Client: How does a small helical binder grip a site where greasy methionine, isoleucine and tyrosine side chains sit on loops, with charged residues nearby? The target is a copper amine oxidase-like protein from Eubacteriales, possibly just one domain of it.

Target sequence: MKRFLSAAAAAALALSLNTAALAAGGYAGSITINGTALDTSGLPAASAPYTAVPLRSVAESDYGYAAWYPEEGRSFFSLDGNSIYVDCATGAIELNGEAQTGMTASFTQGVTFVPVELLNHLEGYTATVQDSRIAIVTPNGEALTKLARQIIAKIELGASNKPAESELKEYYGLDTARFDEVAAFFPMMISADTIVIGKVKSGEMDAVKKELEAVRARTQQSFEQYLPEPLERAKNGRVVTSGDYVMLIISGDNDTAIQMFRDGVKG

Starting minibinder, 83 residues: NEGIKRLIIFLELLIESPVIDEEIKEEAQEVLEKLKELLEKGSSPEERLKFIIAAVEVYYALYKKGYADEVWELDKKARRALR

Predicted starting complex, target first:
């Protein structure tokens, strides 16, 4: 199924959720994501009570998404840089290219449920169960990630995503070892728009500033003789500091981003 | 140039996609073949830019038809393959 769901597929999913909840007494647990209650009011009962989570609902509540691939017979779920494929005939789960043995998905009224334990295999996730309450902590609950997303929305940063932390060094040239906390959003290949906000470990600021300037410079270099507007944005990118915090910003409105960064890290 | 190399890999992955519209894949194939020719023969920056812009238009066509999530997955795969 493509990122855009067909109108028929979306309607079928909505109907399944509503019908199951009314008929079966509904999903019998509570879920929080970063302390915020997940709305389960339209969800059917899971076949494995309180130890299974509705994967689409979790993904969509945490800046992720789900897609259906009918020709492959698989559903796809994106959760903070983690890629999950679920075989709709067997319930087989693949996480980041690796089969998840000992766990299977289940399906009730068009809703995909996965064991809570799968979430603990996702990079940056912690899921705990106590007395039919499931508490999920994700990287999107981190303060700098929230600040970065507020800035992205305000300045309408070009289309960007948040890579998994383990990918930052290898594929994005950002070594996270020098940070206490970092939020990094990188663009599609046709854009230079970038935001990285970090709290820098004591004594590391000079090295971190050089590292972020190298990210800016590599971004600029990748657009030389390629796309002139992104090239100009990369040339005008800024690395700024406020106390122990640093930001790299490449955007159409660096001044607003910088002001929000400085205001946001004072608290 | 890593940007152009990544774009070429992206177009190659796009053409093989089972979910993307055949009309878009046909346009991507034409752009890809020209870009490869220009890189093999040597070319002016202005001539390359013409076909890079055509590739950007394929990107925008994907967004307008609601393939944004698929574009992100292909973009990620292209970055990984380039390394």

Consultant: It has to cover the nonpolar groups while leaving the polar ones with partners or water. At the start, binder helices 1 and 3 meet the target loops carrying M188, M189, I190, Y226 and L227, while helix 4 reaches from M188 toward the target's Y65 and Y171. All the structures and outcomes we discuss are computed, and none is measured.

Client: What does D69R do in binder helix 4?

Consultant: The mutant ranks better than the start. The aspartate rests against target Y65, whereas arginine lies against target Y69 and F76; binder Y63 also loses contact with target M188. A long, positive side chain plausibly suits these aromatic rings more than a short acid does. This becomes the reference, the design that further changes are built on and compared with.

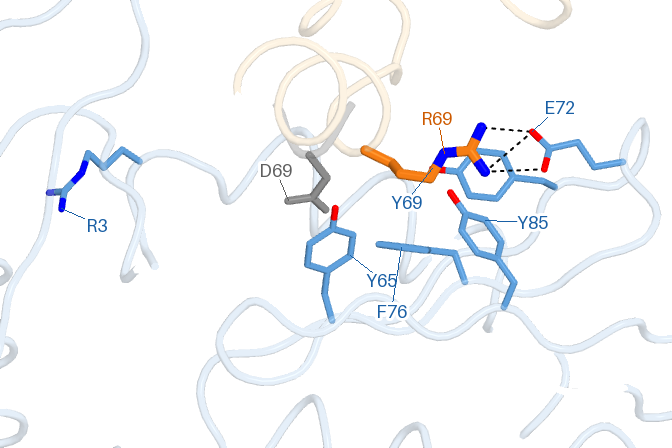
D69R near target Y65, Y69, E72 and F76, with the old side chain gray, the new one orange and target residues blue. Throughout, dashed lines are the polar contacts of just the one model drawn; the text goes by what most predictions agree on, which may be fewer bonds.

Client: And R79F, farther along that helix?

Consultant: Predicted affinity rises. Both side chains contact target Y171 and Y172, so the likely gain is a better match between a ring and two tyrosines. Elsewhere, binder L7 gains contact with target M189, while binder Y59 leaves target M188 and binder K76 loses a hydrogen bond. R79F joins D69R in the reference.

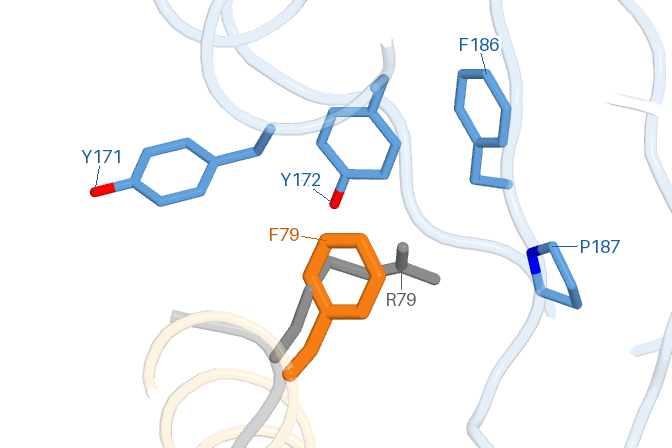
R79F beside target Y171, Y172, F186 and P187.

Client: What about F10L in helix 1?

Consultant: It ranks far worse. Leucine still touches target M189, as phenylalanine does, so being hydrophobic is apparently not enough. A broad aromatic face may fit the methionine better. Binder R69 also loses a salt bridge that it makes with target E72 in the reference. F10 stays.

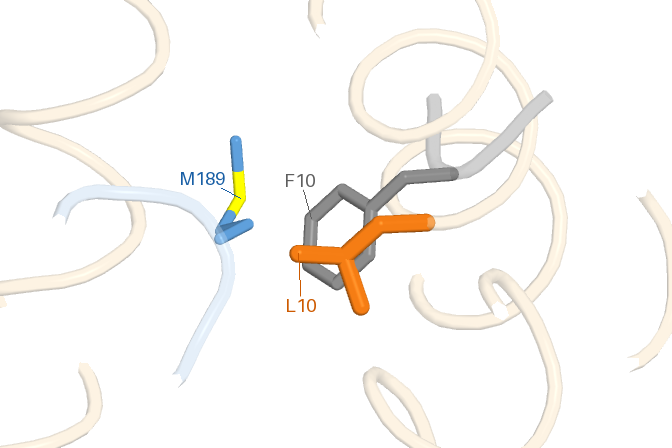
F10L next to target M189.

Client: How does R69K compare?

Consultant: The ranking is about the same. Arginine contacts target Y69 and pairs with E72, but also sits near the target's positive R74. Lysine instead lies against target Y65, Y69 and F76. Either long, positive side chain seems to serve, suggesting that this salt bridge is dispensable. The reference keeps R69.

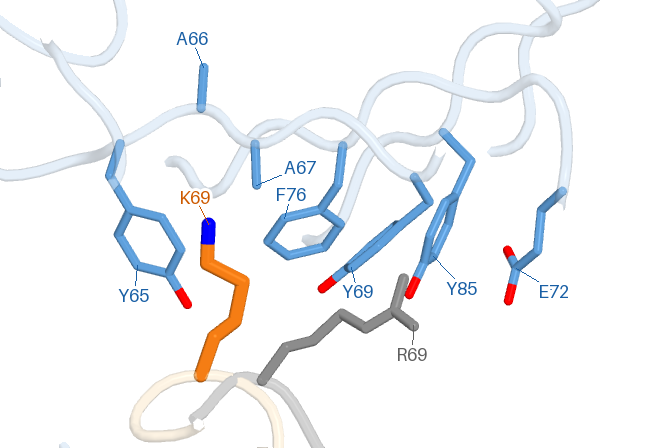
R69K among target Y65, Y69, E72, F76 and Y85.

Client: What happens with Y59K in helix 3?

Consultant: It is a far poorer predicted binder. The tyrosine covers target M189 and I190, and with lysine the binder cannot be placed reliably, so there are no new contacts to interpret. Trading a ring for a charge beside two nonpolar residues is probably costly. Y59 is retained.

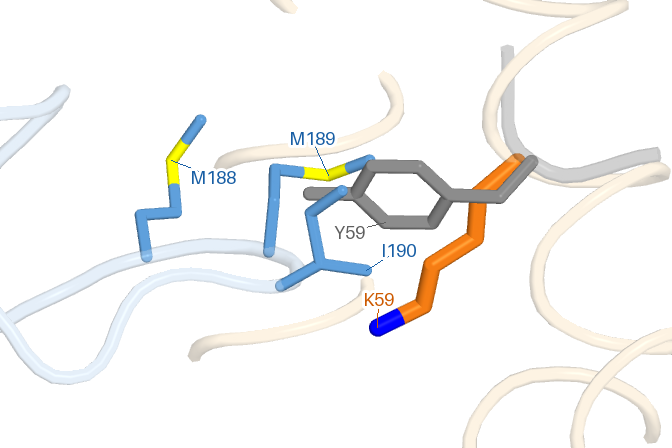
Y59K at target M188, M189 and I190.

Client: Back at binder position 10, what about F10R?

Consultant: Predicted affinity falls sharply, and the change is dropped. No dependable bound arrangement emerges to show what replaces phenylalanine's contact with target M189. Together with the leucine result, this suggests that a long side chain or a greasy one cannot simply stand in for the ring.

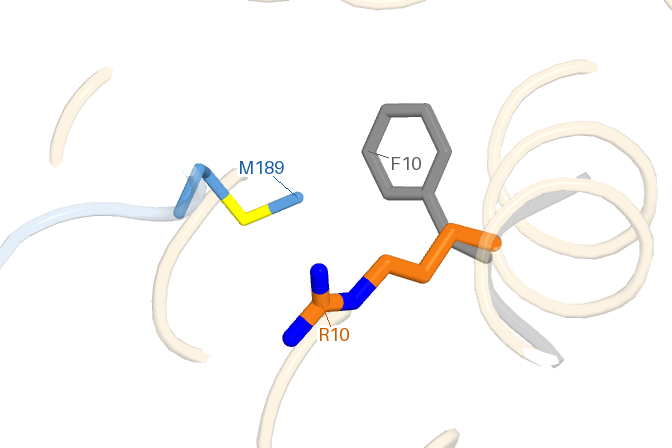
F10R with target M189.

Client: Suppose helix 3 takes I52K+Y60W.

Consultant: The modelled interface deteriorates greatly. Binder I52 contacts target Y226 and L227, while lysine keeps only Y226. At binder position 60, either ring meets target I190. A charge on a hydrophobic patch is a reasonable suspect, but tryptophan's bulk could also matter, and the pair does not separate them. Neither is kept.

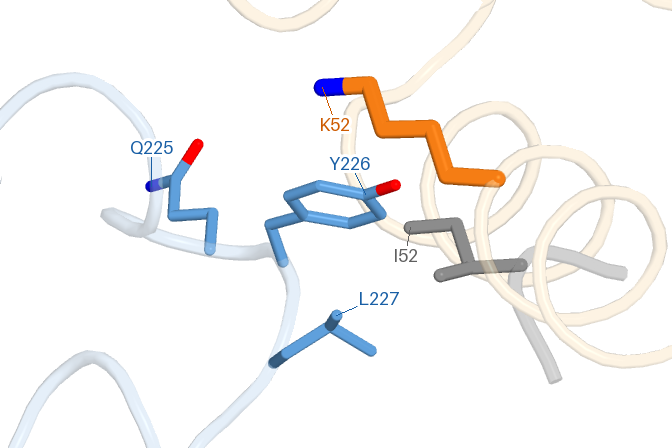
I52K beside target Q225, Y226 and L227.

Client: What is the effect of G3T in helix 1?

Consultant: The predicted effect is strongly negative. Binder G3 makes a backbone-to-backbone hydrogen bond with target S222, whereas the threonine mutant has no trustworthy placement. Glycine lets two backbones approach closely, and a branched side chain may obstruct that approach. The reference keeps G3.

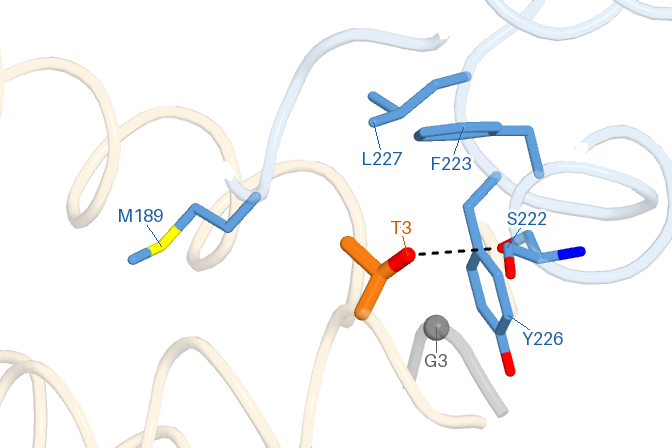
G3T near target S222, F223 and Y226.

Client: And R6I+I52K?

Consultant: This mutant ranks far below the reference and is set aside. Binder R6 normally leans on target M189, and binder I52 on target Y226 and L227; with both replaced, the binding geometry is uncertain. I52K appears in two unfavorable pairs, which adds suspicion without isolating its effect.

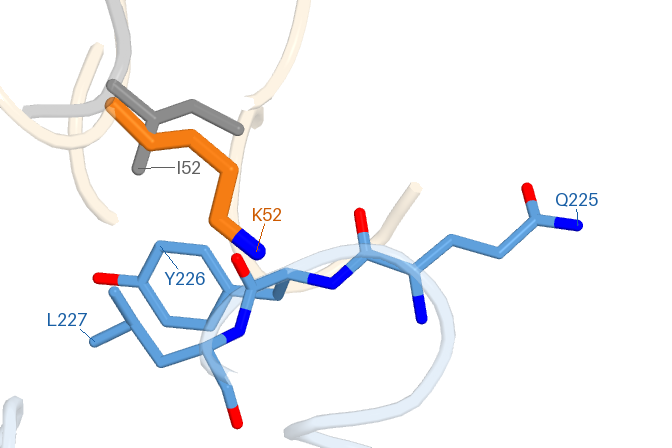
I52K near target Q225, Y226 and L227, with the mutant laid onto the earlier design's pose.

Client: How about L7F+D75E, in helices 1 and 4?

Consultant: Predicted affinity falls a long way. Binder L7 spans target M189 and Y226, but phenylalanine contacts M189 and I190 instead. Binder D75 touches target M188 and M189 and hydrogen-bonds to the M189 backbone; glutamate keeps only the packing against M189. Binder R6 loses that methionine too. Either larger side chain could upset a close fit, and neither goes forward.

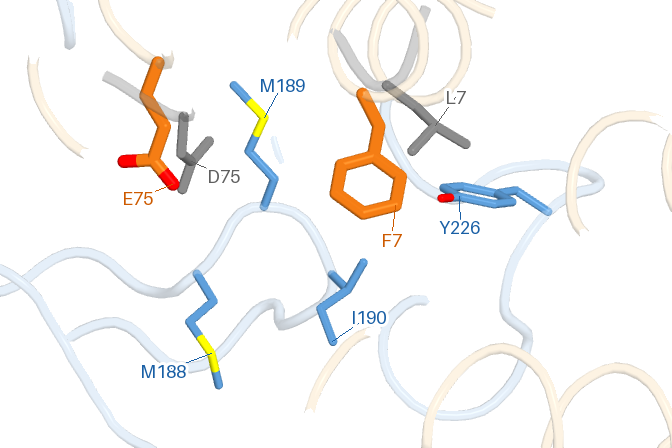
L7F+D75E around target M188, M189, I190 and Y226.

Client: What does R83L do at the binder's C-terminus?

Consultant: Predicted affinity is essentially unchanged. Both residues touch target Y171. Leucine removes a positive charge near target R218, while binder R69 gains a hydrogen bond to target Y85 and binder K76 a salt bridge to target E167. The contacts do not explain why these apparent gains bring no benefit. R83 remains.

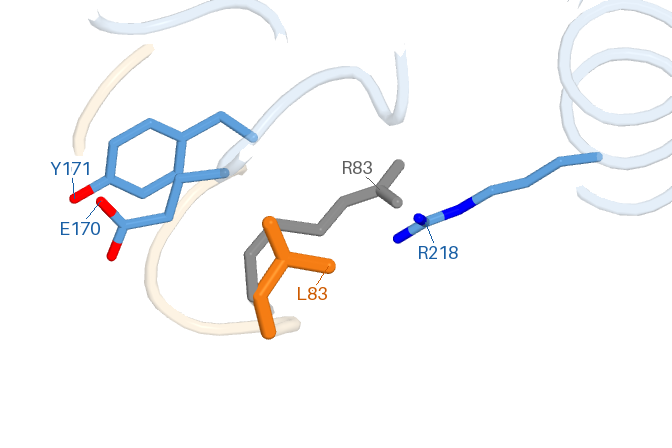
R83L beside target E170, Y171 and R218.

Client: What comes of L7R+V19A?

Consultant: It is a much poorer predicted binder. Arginine keeps leucine's partners, target M189 and Y226, and adds hydrogen bonds to the target backbone at M189 and S222. However, the binder shifts, and its N1 and G3 lose their original hydrogen bonds as other contacts form. Neither residue at binder position 19 touches the target consistently. Accommodating arginine may force the shift, though V19A could affect the binder's fold. Both are discarded.

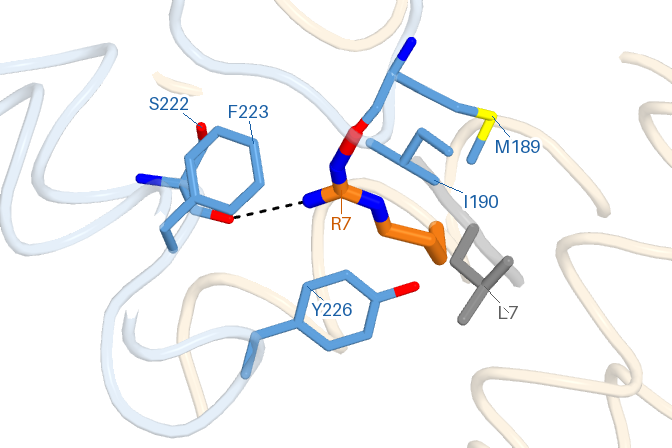
L7R among target M189, I190, S222 and Y226.

Client: And L7V alone?

Consultant: It ranks worse. Valine only grazes target M189, I190 and Y226, where leucine sits firmly against M189 and Y226. New contacts from binder R48 and R69 do not make up the difference. Valine seems too short to fill the space between the loops, so L7 stays.

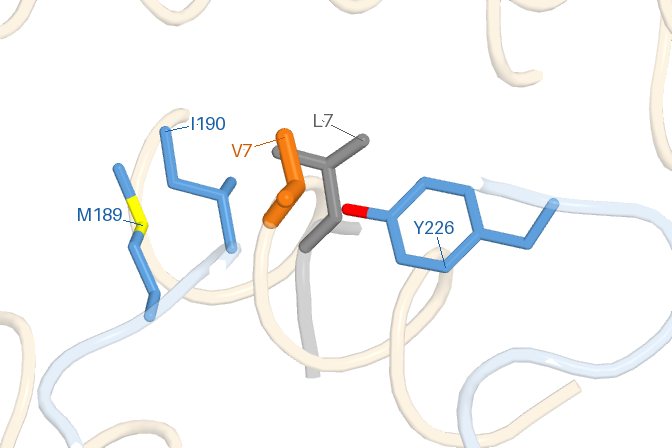
L7V facing target M189, I190 and Y226.

Client: What about I4F+L49W, in helices 1 and 3?

Consultant: The modelled interface improves. Binder F4 keeps isoleucine's contact with target Y226, now with a ring of its own. Binder L49 hardly reaches Y226, whereas tryptophan lies against target L227 and P228. Wider coverage of this loop probably outweighs the hydrogen bond lost between binder N1 and target Q221, though neither change can be credited alone. Both enter the reference.

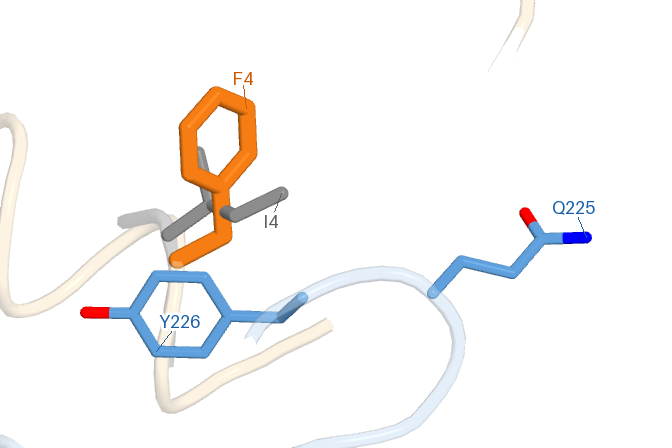
I4F next to target Q225 and Y226.

Client: How does Y63L fare in helix 3?

Consultant: The predicted effect is roughly neutral. The tyrosine only brushes target M188, and leucine has no consistent partner, so there seems to be little to lose. Binder R69 also slips off target Y85 without evident cost. The reference retains Y63.

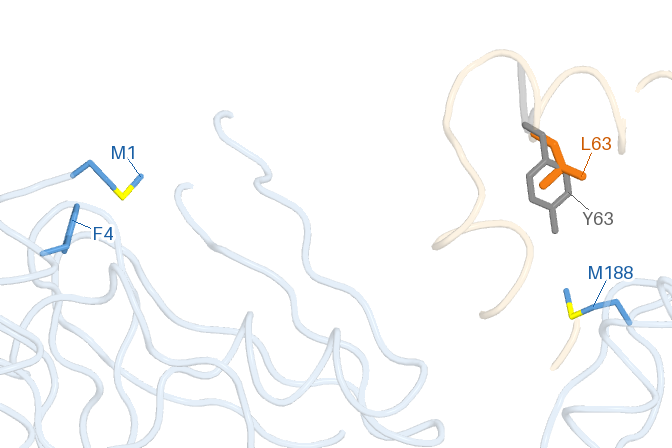
Y63L with target M1, F4 and M188.

Client: And F4K+F10Y in helix 1?

Consultant: That mutant ranks far worse. Lysine still contacts target Y226 and adds a hydrogen bond to the target backbone at Q225, while tyrosine still meets target M189. Elsewhere, binder P45 and E73 lose contacts and binder N1 and R69 gain hydrogen bonds. These exchanges do not clearly explain so large a drop. The ring-to-charge swap, the added hydroxyl or both may be responsible, and neither change is adopted.

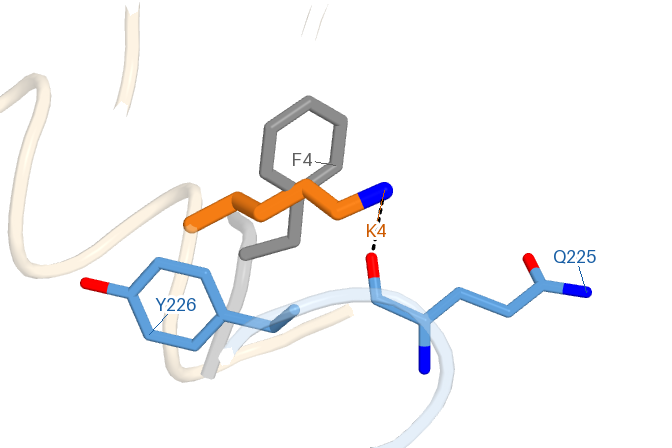
F4K beside target Q225 and Y226.

Client: Which design is best overall?

Consultant: The one carrying I4F+L49W+D69R+R79F. It ranks far better than the start, and its interface is predicted with confidence.

Final sequence: NEGFKRLIIFLELLIESPVIDEEIKEEAQEVLEKLKELLEKGSSPEERWKFIIAAVEVYYALYKKGYAREVWELDKKAFRALR

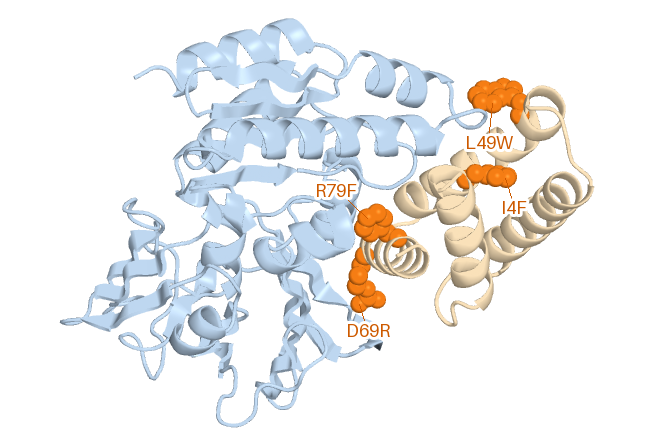
The whole final complex, with the target pale blue, the binder pale orange and the side chains from I4F+L49W+D69R+R79F as orange spheres.

Client: So what does this target want from a binder?

Consultant: The predictions favor closely fitted, largely nonpolar cover for two loops. Around target M188, M189 and I190, that comes from binder F10, V56, Y59, Y60 and W72, with binder R6 alongside and D75 hydrogen-bonding to the target backbone. Over target Y226, L227 and P228, it comes from binder F4, W49 and I52. Binder L7 bridges both loops, and G3 lets the backbones meet.

Along binder helix 4, the predictions favor a long, positive side chain at 69 and a ring at 79, each facing target tyrosines. Binder E73 and R80 supply polar links to target Y85 and E167, though their importance is untested. Binder positions 63 and 83 both tolerate leucine.

The predictions argue against replacing the binder's rings at 10 or 59, shortening L7 or putting a branched side chain at 3. Charges at 4, 7 and 52 also look risky, although that evidence comes only from paired changes. Extra hydrogen bonds do not ensure higher predicted affinity here, so preserve the fit against the hydrophobic loops first.